# Editing a minibinder against a PIG-L family deacetylase

The target is a PIG-L family deacetylase from Pseudomonadota.

Target sequence: MSSRGDAWLLSPHCDDIAYSLAGRLLSGTERGPGVRLLTIFSQSRFAPYAPTLNTQAQISSWRQAEEARFCAALHLAHESLDLAEAPLRGYPDVDSLFIVDGVIPDDPALEHLEQQLRQRLAQARPARVYAPLGVGGHIDHLLTRRAAQRVFADICPLLLYEDLPYAGELSAGALAHQLARTARGLRPLLTPLADWLPEKLRHLAGYASQVAEKDLASVATHAHLIGGERVWTLG

Starting binder sequence: MKYSDEEIRAMAKRFIKDQLEESGLGNNPDGLMALFDIFQTGDFEEYFRANGMEDPADAKRLANAVDSVLRQALR

Computed backbone of the complex, before any changes:
Amino acid sequence: MSSRGDAWLLSPHCDDIAYSLAGRLLSGTERGPGVRLLTIFSQSRFAPYAPTLNTQAQISSWRQAEEARFCAALHLAHESLDLAEAPLRGYPDVDSLFIVDGVIPDDPALEHLEQQLRQRLAQARPARVYAPLGVGGHIDHLLTRRAAQRVFADICPLLLYEDLPYAGELSAGALAHQLARTARGLRPLLTPLADWLPEKLRHLAGYASQVAEKDLASVATHAHLIGGERVWTLG
Amino acid sequence: MKYSDEEIRAMAKRFIKDQLEESGLGNNPDGLMALFDIFQTGDFEEYFRANGMEDPADAKRLANAVDSVLRQALR
């Protein structure tokens, strides 16, 4: 369905697009029947605010349903790629899940994701791709960005969204410092949210298994700090 | 405040690693979720102040960072 060259939105986990791009979608800057959300690491065992869910199958299904409802509300095509999230892939400690200054480890998930993306590219060509910038250094965000760069760099423009809630949990100075270390030559594209912020927060709150009031407050504070919602291009 | 945001996050990650090792929990969904549940029920801002974090603002920042790192690691 992306044959008209619509955008592909790469979401490492269920909720990442709602966190980082809902405002851009709601404002109409990126909207249309062919916009496609691809949820990458949709196999999960984490649902902190749904304590009756306790198996991987239950949690993964619940979170994917939250993402599907978001996509339906915004008229996005949706597909889950069903890769396992990082804690299911045998990382030795919590430090290894976050790479801010260092080399992304050899993780078979990277080549698996590249293959999945190339299979979809063989069927349709996106006009542009959104992938996480990698603020916060979560390995799944970094792998998604790297796969997107490897697959799409010579195909179409790549836009790198500022990873919320991670970016919103940093001071302005700390965020600026991390942006400088995450990539060079970045140029920002700001989506002013003003009237759209309450609607973004309402949609984000629909991920009830994942999103608490403090997350909504953090996203709102960040939006006020920067004047909206931000993606980055490599200029 | 005595510590940068980067130092606070590094301290949070070290705390989580030490707690998993001390408790016999692993860096896997079961271990991380168990630690998350423990962290939700305790007053870890007060815990950090009582255990050598001299600046109360930094103790609060560290407690918030532990919560954030656990939730981010499990996402």

All structures and effects described here are computed predictions, not measurements, and real binding may differ.

## Along the binder's helices

Problem: K17, in binder helix 1, rests against the target's D93 and forms a salt bridge with it. Will the target be bound less tightly after K17V?

Solution: Yes, predicted binding is far weaker, and the starting design remains the running best. No reliable bound arrangement emerges, plausibly because valine lacks lysine's charge and reach.

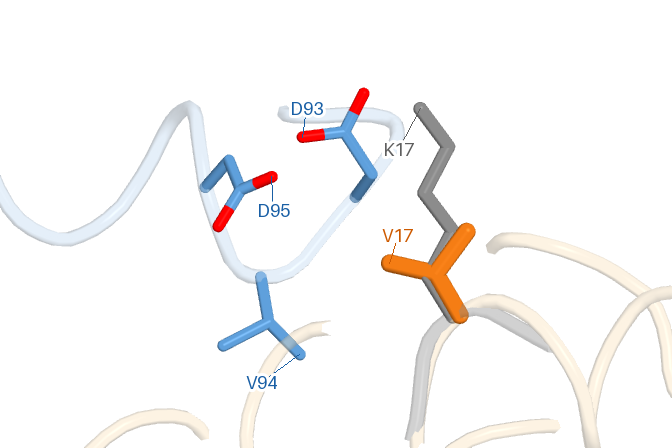
K17V near target D93, V94 and D95, with the old side chain gray, the new one orange and target residues blue. Each close-up shows one of several predicted models, with close polar atoms joined by dashes; only those that persist from model to model count as bonds in the text.

Problem: L32, in binder helix 2, only grazes target P87. Is the L32I design an improvement over the running best?

Solution: No, it is predicted to be a large step backward. The binder can no longer be placed with confidence. So faint a contact hardly explains this, but isoleucine branches next to the backbone and may fit the helix poorly.

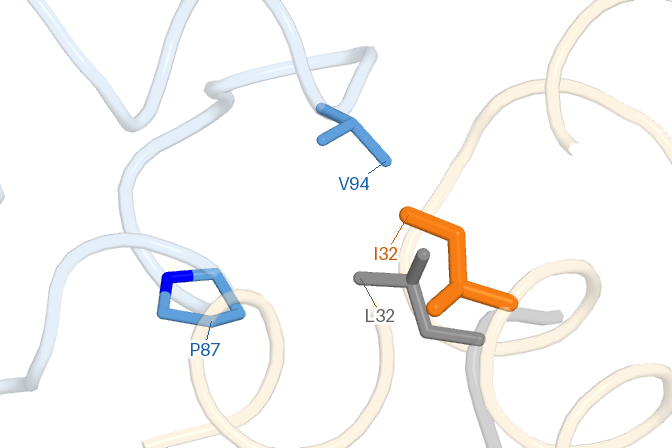
L32I beside target P87 and V94.

Problem: V66, in binder helix 4, has no lasting contact with the target. Should I prioritize V66A when choosing which binders to make?

Solution: No, deprioritize it; expected binding falls sharply. The complex becomes uncertain, which target contacts do not explain. A smaller side chain might loosen the binder's own packing.

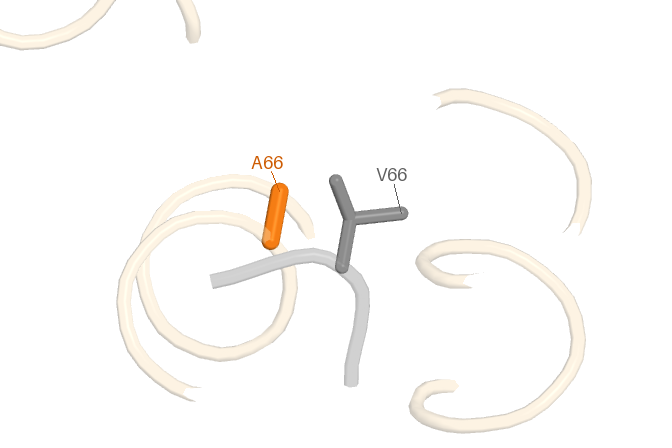
V66A, with no target residue near enough to draw.

Problem: S68, also in binder helix 4, hydrogen-bonds to target E169. Is S68N likely to harm binding?

Solution: No, it is predicted to help, and S68N joins the running best. Binder N68 and N64 both gain hydrogen bonds to target K214, while binder K13 and N27 lose their packing against target D95 and D93, respectively. The longer amide probably helps secure this helix to K214.

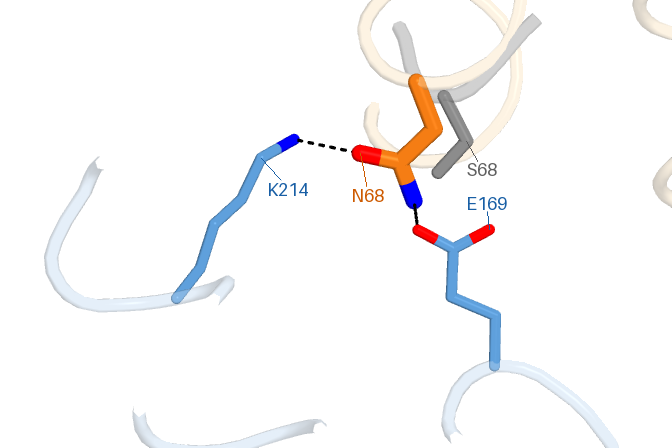
S68N with target E169 and K214.

Problem: L20, in binder helix 1, makes no consistent target contact. Does L20R reduce binding?

Solution: Yes, it greatly reduces modelled binding and is dropped. No dependable placement is found. With no contact to account for the loss, one guess is that arginine's charge disturbs a position suited to a hydrophobic residue.

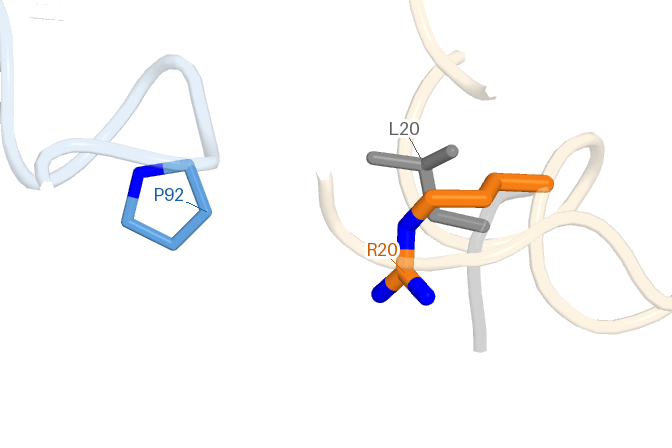
L20R near target P92.

Problem: Binder N68 now hydrogen-bonds to target K214. Does N68G reduce the binder's affinity?

Solution: Yes, predicted affinity drops steeply, so asparagine stays. Glycine holds no steady contact, and binder N64 also loses its bond to target K214. Losing both bonds probably matters, and glycine's flexibility may weaken the helix.

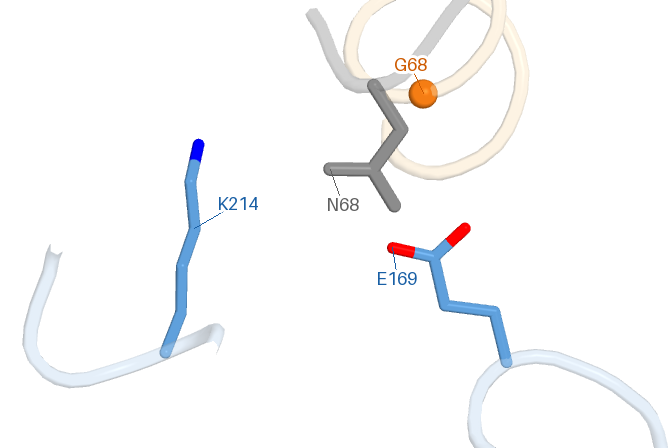
N68G with target E169 and K214.

## The binder's C-terminal tip

Problem: A73, near the end of binder helix 4, sits against target F98. Will the target be bound less tightly after A73Y?

Solution: Yes, much less tightly in the prediction, so alanine stays. The binder's position becomes unclear, suggesting that there is no room here for an aromatic ring.

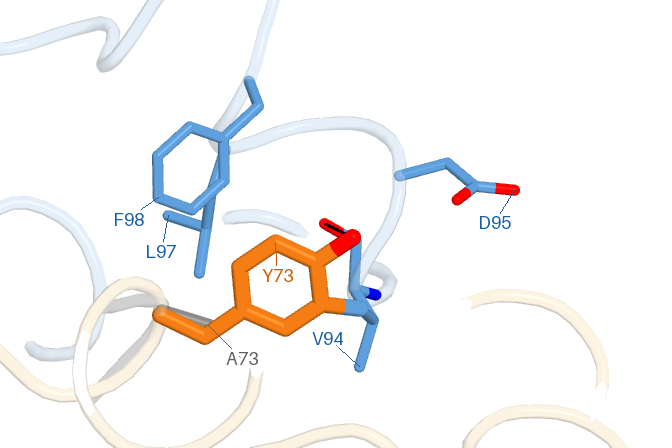
A73Y among target V94, D95, L97 and F98.

Problem: The binder's last residue, R75, touches target H13 and forms salt bridges with D15 and D16. It lies near the target's positive R63, and has a backbone hydrogen bond with H138. Does R75Q improve on the running best?

Solution: No, it is a step backward in computed binding. Glutamine retains only the contact with target H13. Losing the salt bridges apparently outweighs any relief from repulsion by R63.

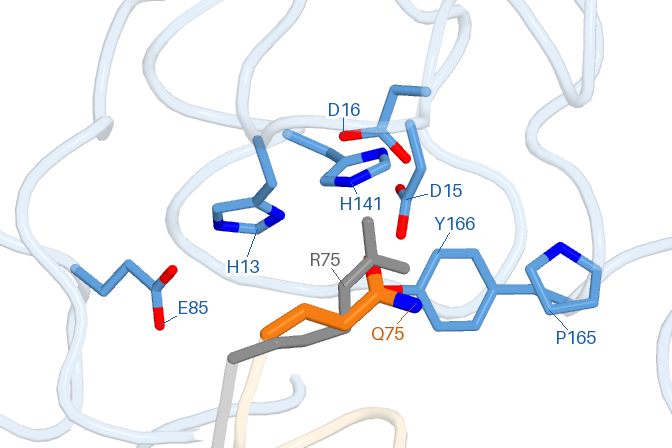
R75Q with surrounding target residues, including H13, D15 and D16.

Problem: L74, in binder helix 4, leans on target F46. Should I prioritize L74I?

Solution: No, predicted binding falls a long way. The design has no convincing docked position. Isoleucine matches leucine in size and is also hydrophobic, so shape is the likely difficulty.

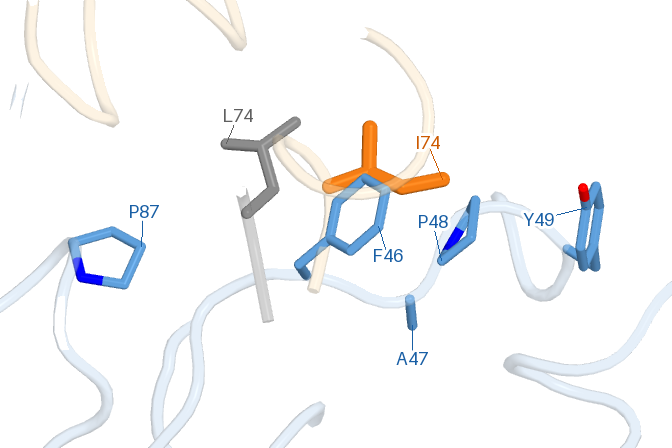
L74I overlaid on the earlier design's pose, near target F46, P48, Y49 and P87.

Problem: Binder R75 still pairs with target D15 and D16, close to R63. Is R75D likely to be harmful?

Solution: Yes, it is expected to be very harmful, and arginine stays. Aspartate gains a salt bridge and a backbone hydrogen bond with target R63, but puts negative charge beside D15 and D16. Those acids seem to dominate: positive fares best here, neutral worse and negative far worse.

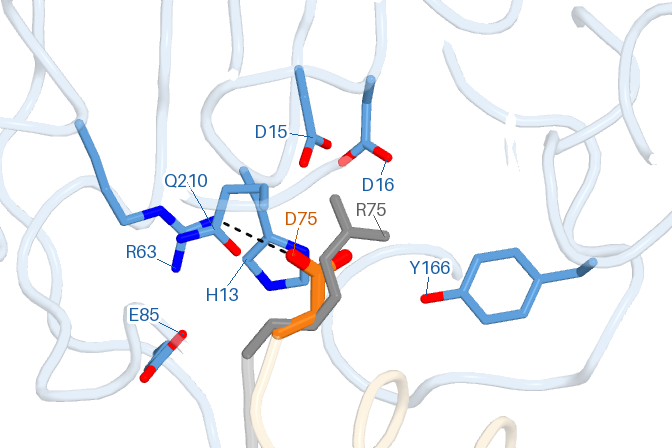
R75D with surrounding target residues, including D15, D16 and R63.

Problem: Binder A73 presents just a methyl group to target F98. Does A73T reduce binding?

Solution: Yes, modelled binding is greatly reduced, leaving S68N as the only edit carried so far. The complex cannot be modelled reliably. Even a modest, polar branch may crowd this spot or strain the helix.

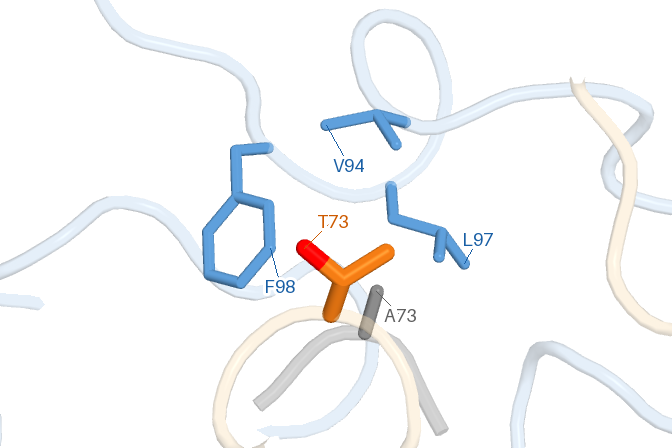
A73T beside target V94, L97 and F98.

## Helices 1 and 2 against the target's loops

Problem: F36, in binder helix 2, lies against target F46 and P48. Does F36Y reduce affinity?

Solution: No, it raises predicted affinity, making F36Y/S68N the running best. Tyrosine keeps both contacts, and binder L20 and L32 now meet target D93. Binder N27, P29 and R75 lose packing against target P92, P87 and H13, respectively. The hydroxyl shows no hydrogen bond to the target, so the gain may come from a small shift in seating.

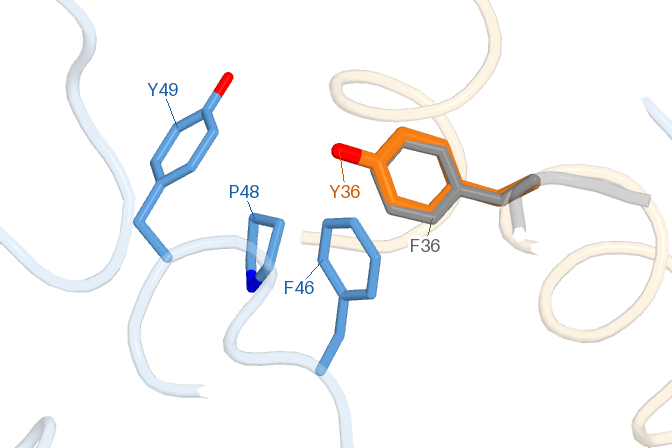
F36Y with target F46, P48 and Y49.

Problem: L20, in binder helix 1, now touches target D93. Will the target be bound less tightly after L20I?

Solution: No, about equally tightly by prediction, and the running best keeps leucine. Isoleucine loses the D93 contact, while binder Q72 trades packing against target F98 for a backbone hydrogen bond with Y166. Considering L20R too, hydrophobic character may matter more here than touching the target.

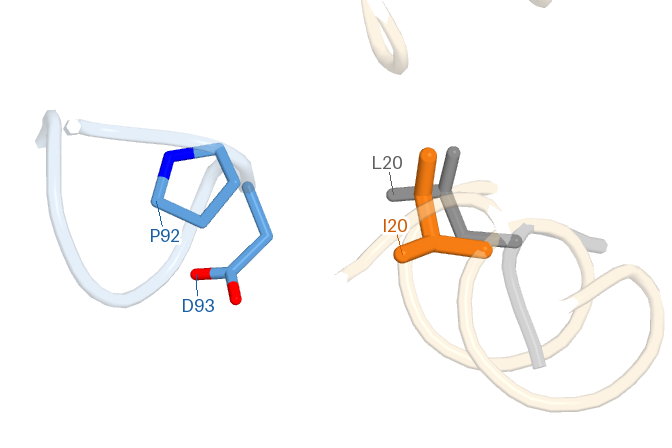
L20I beside target P92 and D93.

Problem: L32, in binder helix 2, now rests on target P92 and D93. Is L32M an improvement over the running best?

Solution: No, its computed binding is on par, and it is not adopted. Methionine keeps both contacts and reaches target L97, while binder N68 loses a hydrogen bond to target E169. A flexible, unbranched chain seems acceptable where isoleucine, in the starting design, is not.

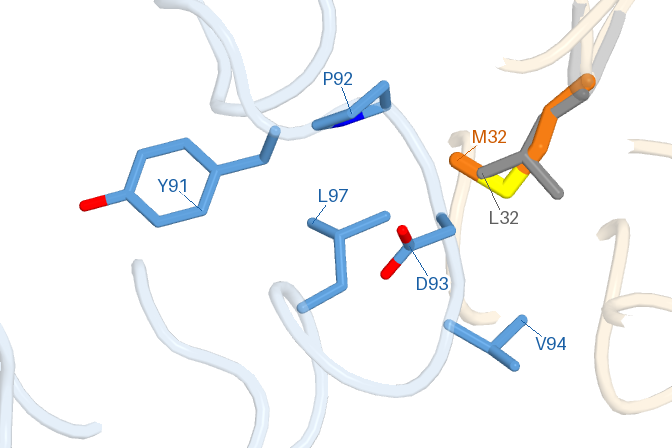
L32M with target Y91, P92, D93, V94 and L97.

## The target-facing sides of helices 4 and 1

Problem: R71, in binder helix 4, lies along target F46 and Y49, hydrogen-bonds to Y49 and forms a salt bridge with D215, near the positive K214. Should I prioritize R71K?

Solution: No, deprioritize it; predicted binding falls. Lysine keeps the favorable contacts and avoids target K214, so the contacts do not explain the decline. Arginine's broad, flat tip may simply fit better.

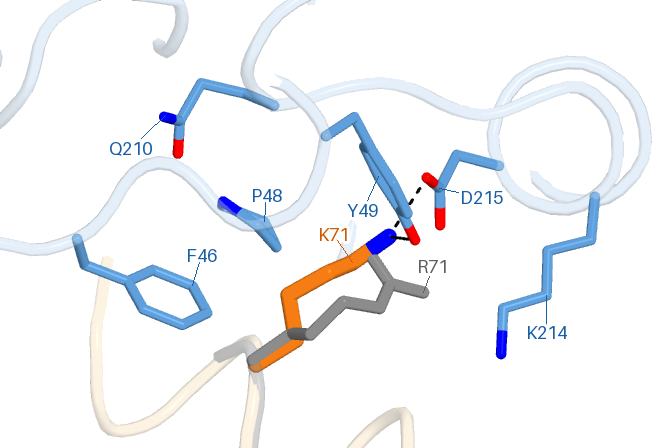
R71K among target residues including F46, Y49, K214 and D215.

Problem: Q72, in binder helix 4, nestles against target F98 and Y166. Is Q72H likely to be harmful?

Solution: No, it is predicted to be beneficial, and Q72H joins the running best. Histidine contacts target P165 and Y166, makes a backbone hydrogen bond with Y166 and hydrogen-bonds to E169. Binder A73 also reaches target L97, although some contacts elsewhere lapse. A compact polar ring probably suits this mix of rings and an acid.

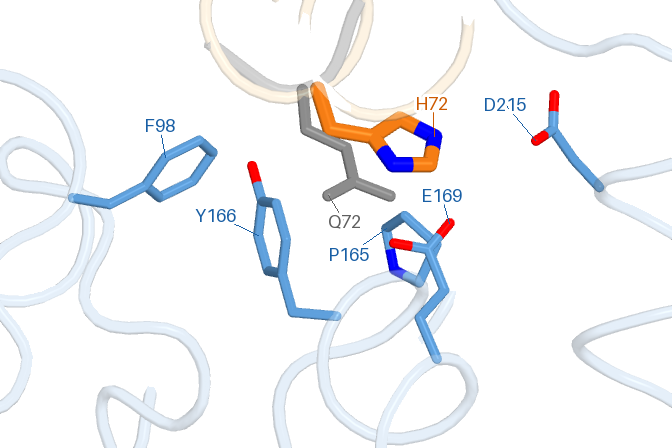
Q72H with target F98, P165, Y166, E169 and D215.

Problem: Binder L74 now touches both F46 and P87 of the target. Does L74K reduce binding?

Solution: Yes, expected binding is far weaker, so leucine stays. No trustworthy complex results, probably because a charged group is poorly suited to this nonpolar patch.

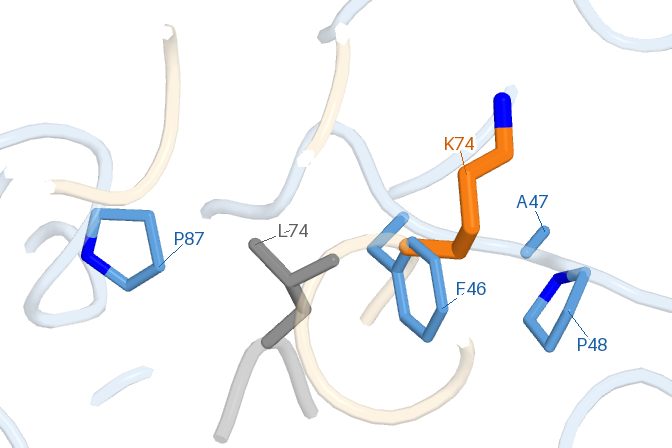
L74K overlaid on the earlier design's pose, near target F46, A47, P48 and P87.

Problem: K13, in binder helix 1, lies against target V94. Does K13I reduce affinity?

Solution: No, predicted affinity stays about the same, and the edit is not carried forward. Isoleucine still touches V94, and binder K17 and H72 add packing against target D95 and E169, respectively. Nonpolar contact seems sufficient at this position.

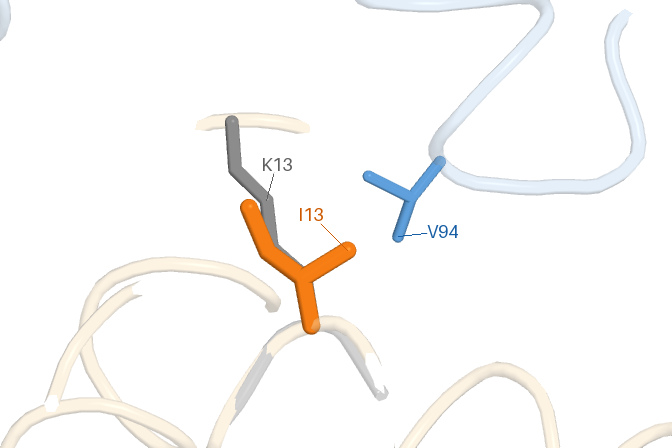
K13I beside target V94.

## The whole interface

The best design overall is F36Y/S68N/Q72H. It is predicted to bind far better than the starting design, and its interface is modelled with confidence.

Final binder sequence: MKYSDEEIRAMAKRFIKDQLEESGLGNNPDGLMALYDIFQTGDFEEYFRANGMEDPADAKRLANAVDNVLRHALR

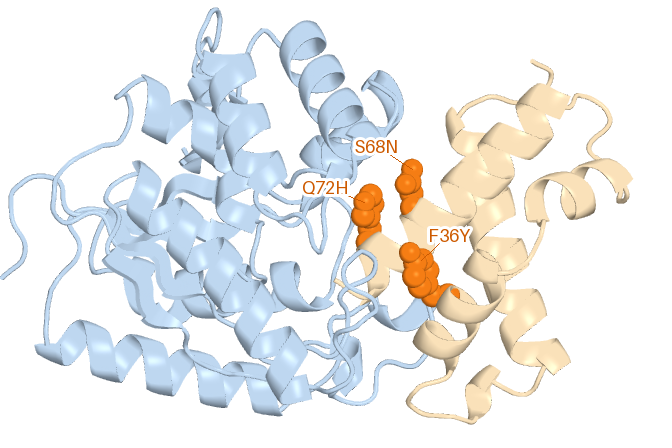
The final complex, with the target pale blue, the binder pale orange and the F36Y/S68N/Q72H side chains as orange spheres.

The predictions favor an interface carried by binder helix 4 and its tip. They prefer an amide at 68 for target K214, arginine at 71 for target Y49 and D215, and histidine at 72 for target P165, Y166 and E169. The tip does best with a small alanine at 73 against target L97 and F98, leucine at 74 against target F46 and P87, and a positive arginine at 75 for target D15 and D16.

Elsewhere on the binder, they favor tyrosine at 36 against target F46 and P48, lysine at 17 near the target's acidic D93 and D95, and valine at 66. There is some latitude for isoleucine at 13 or 20 and methionine at 32. The predictions argue against enlarging 73, shrinking 66 or 68, placing positive charge at 20 or 74, removing it from 75, or using side chains branched next to the backbone at 17, 32 or 74.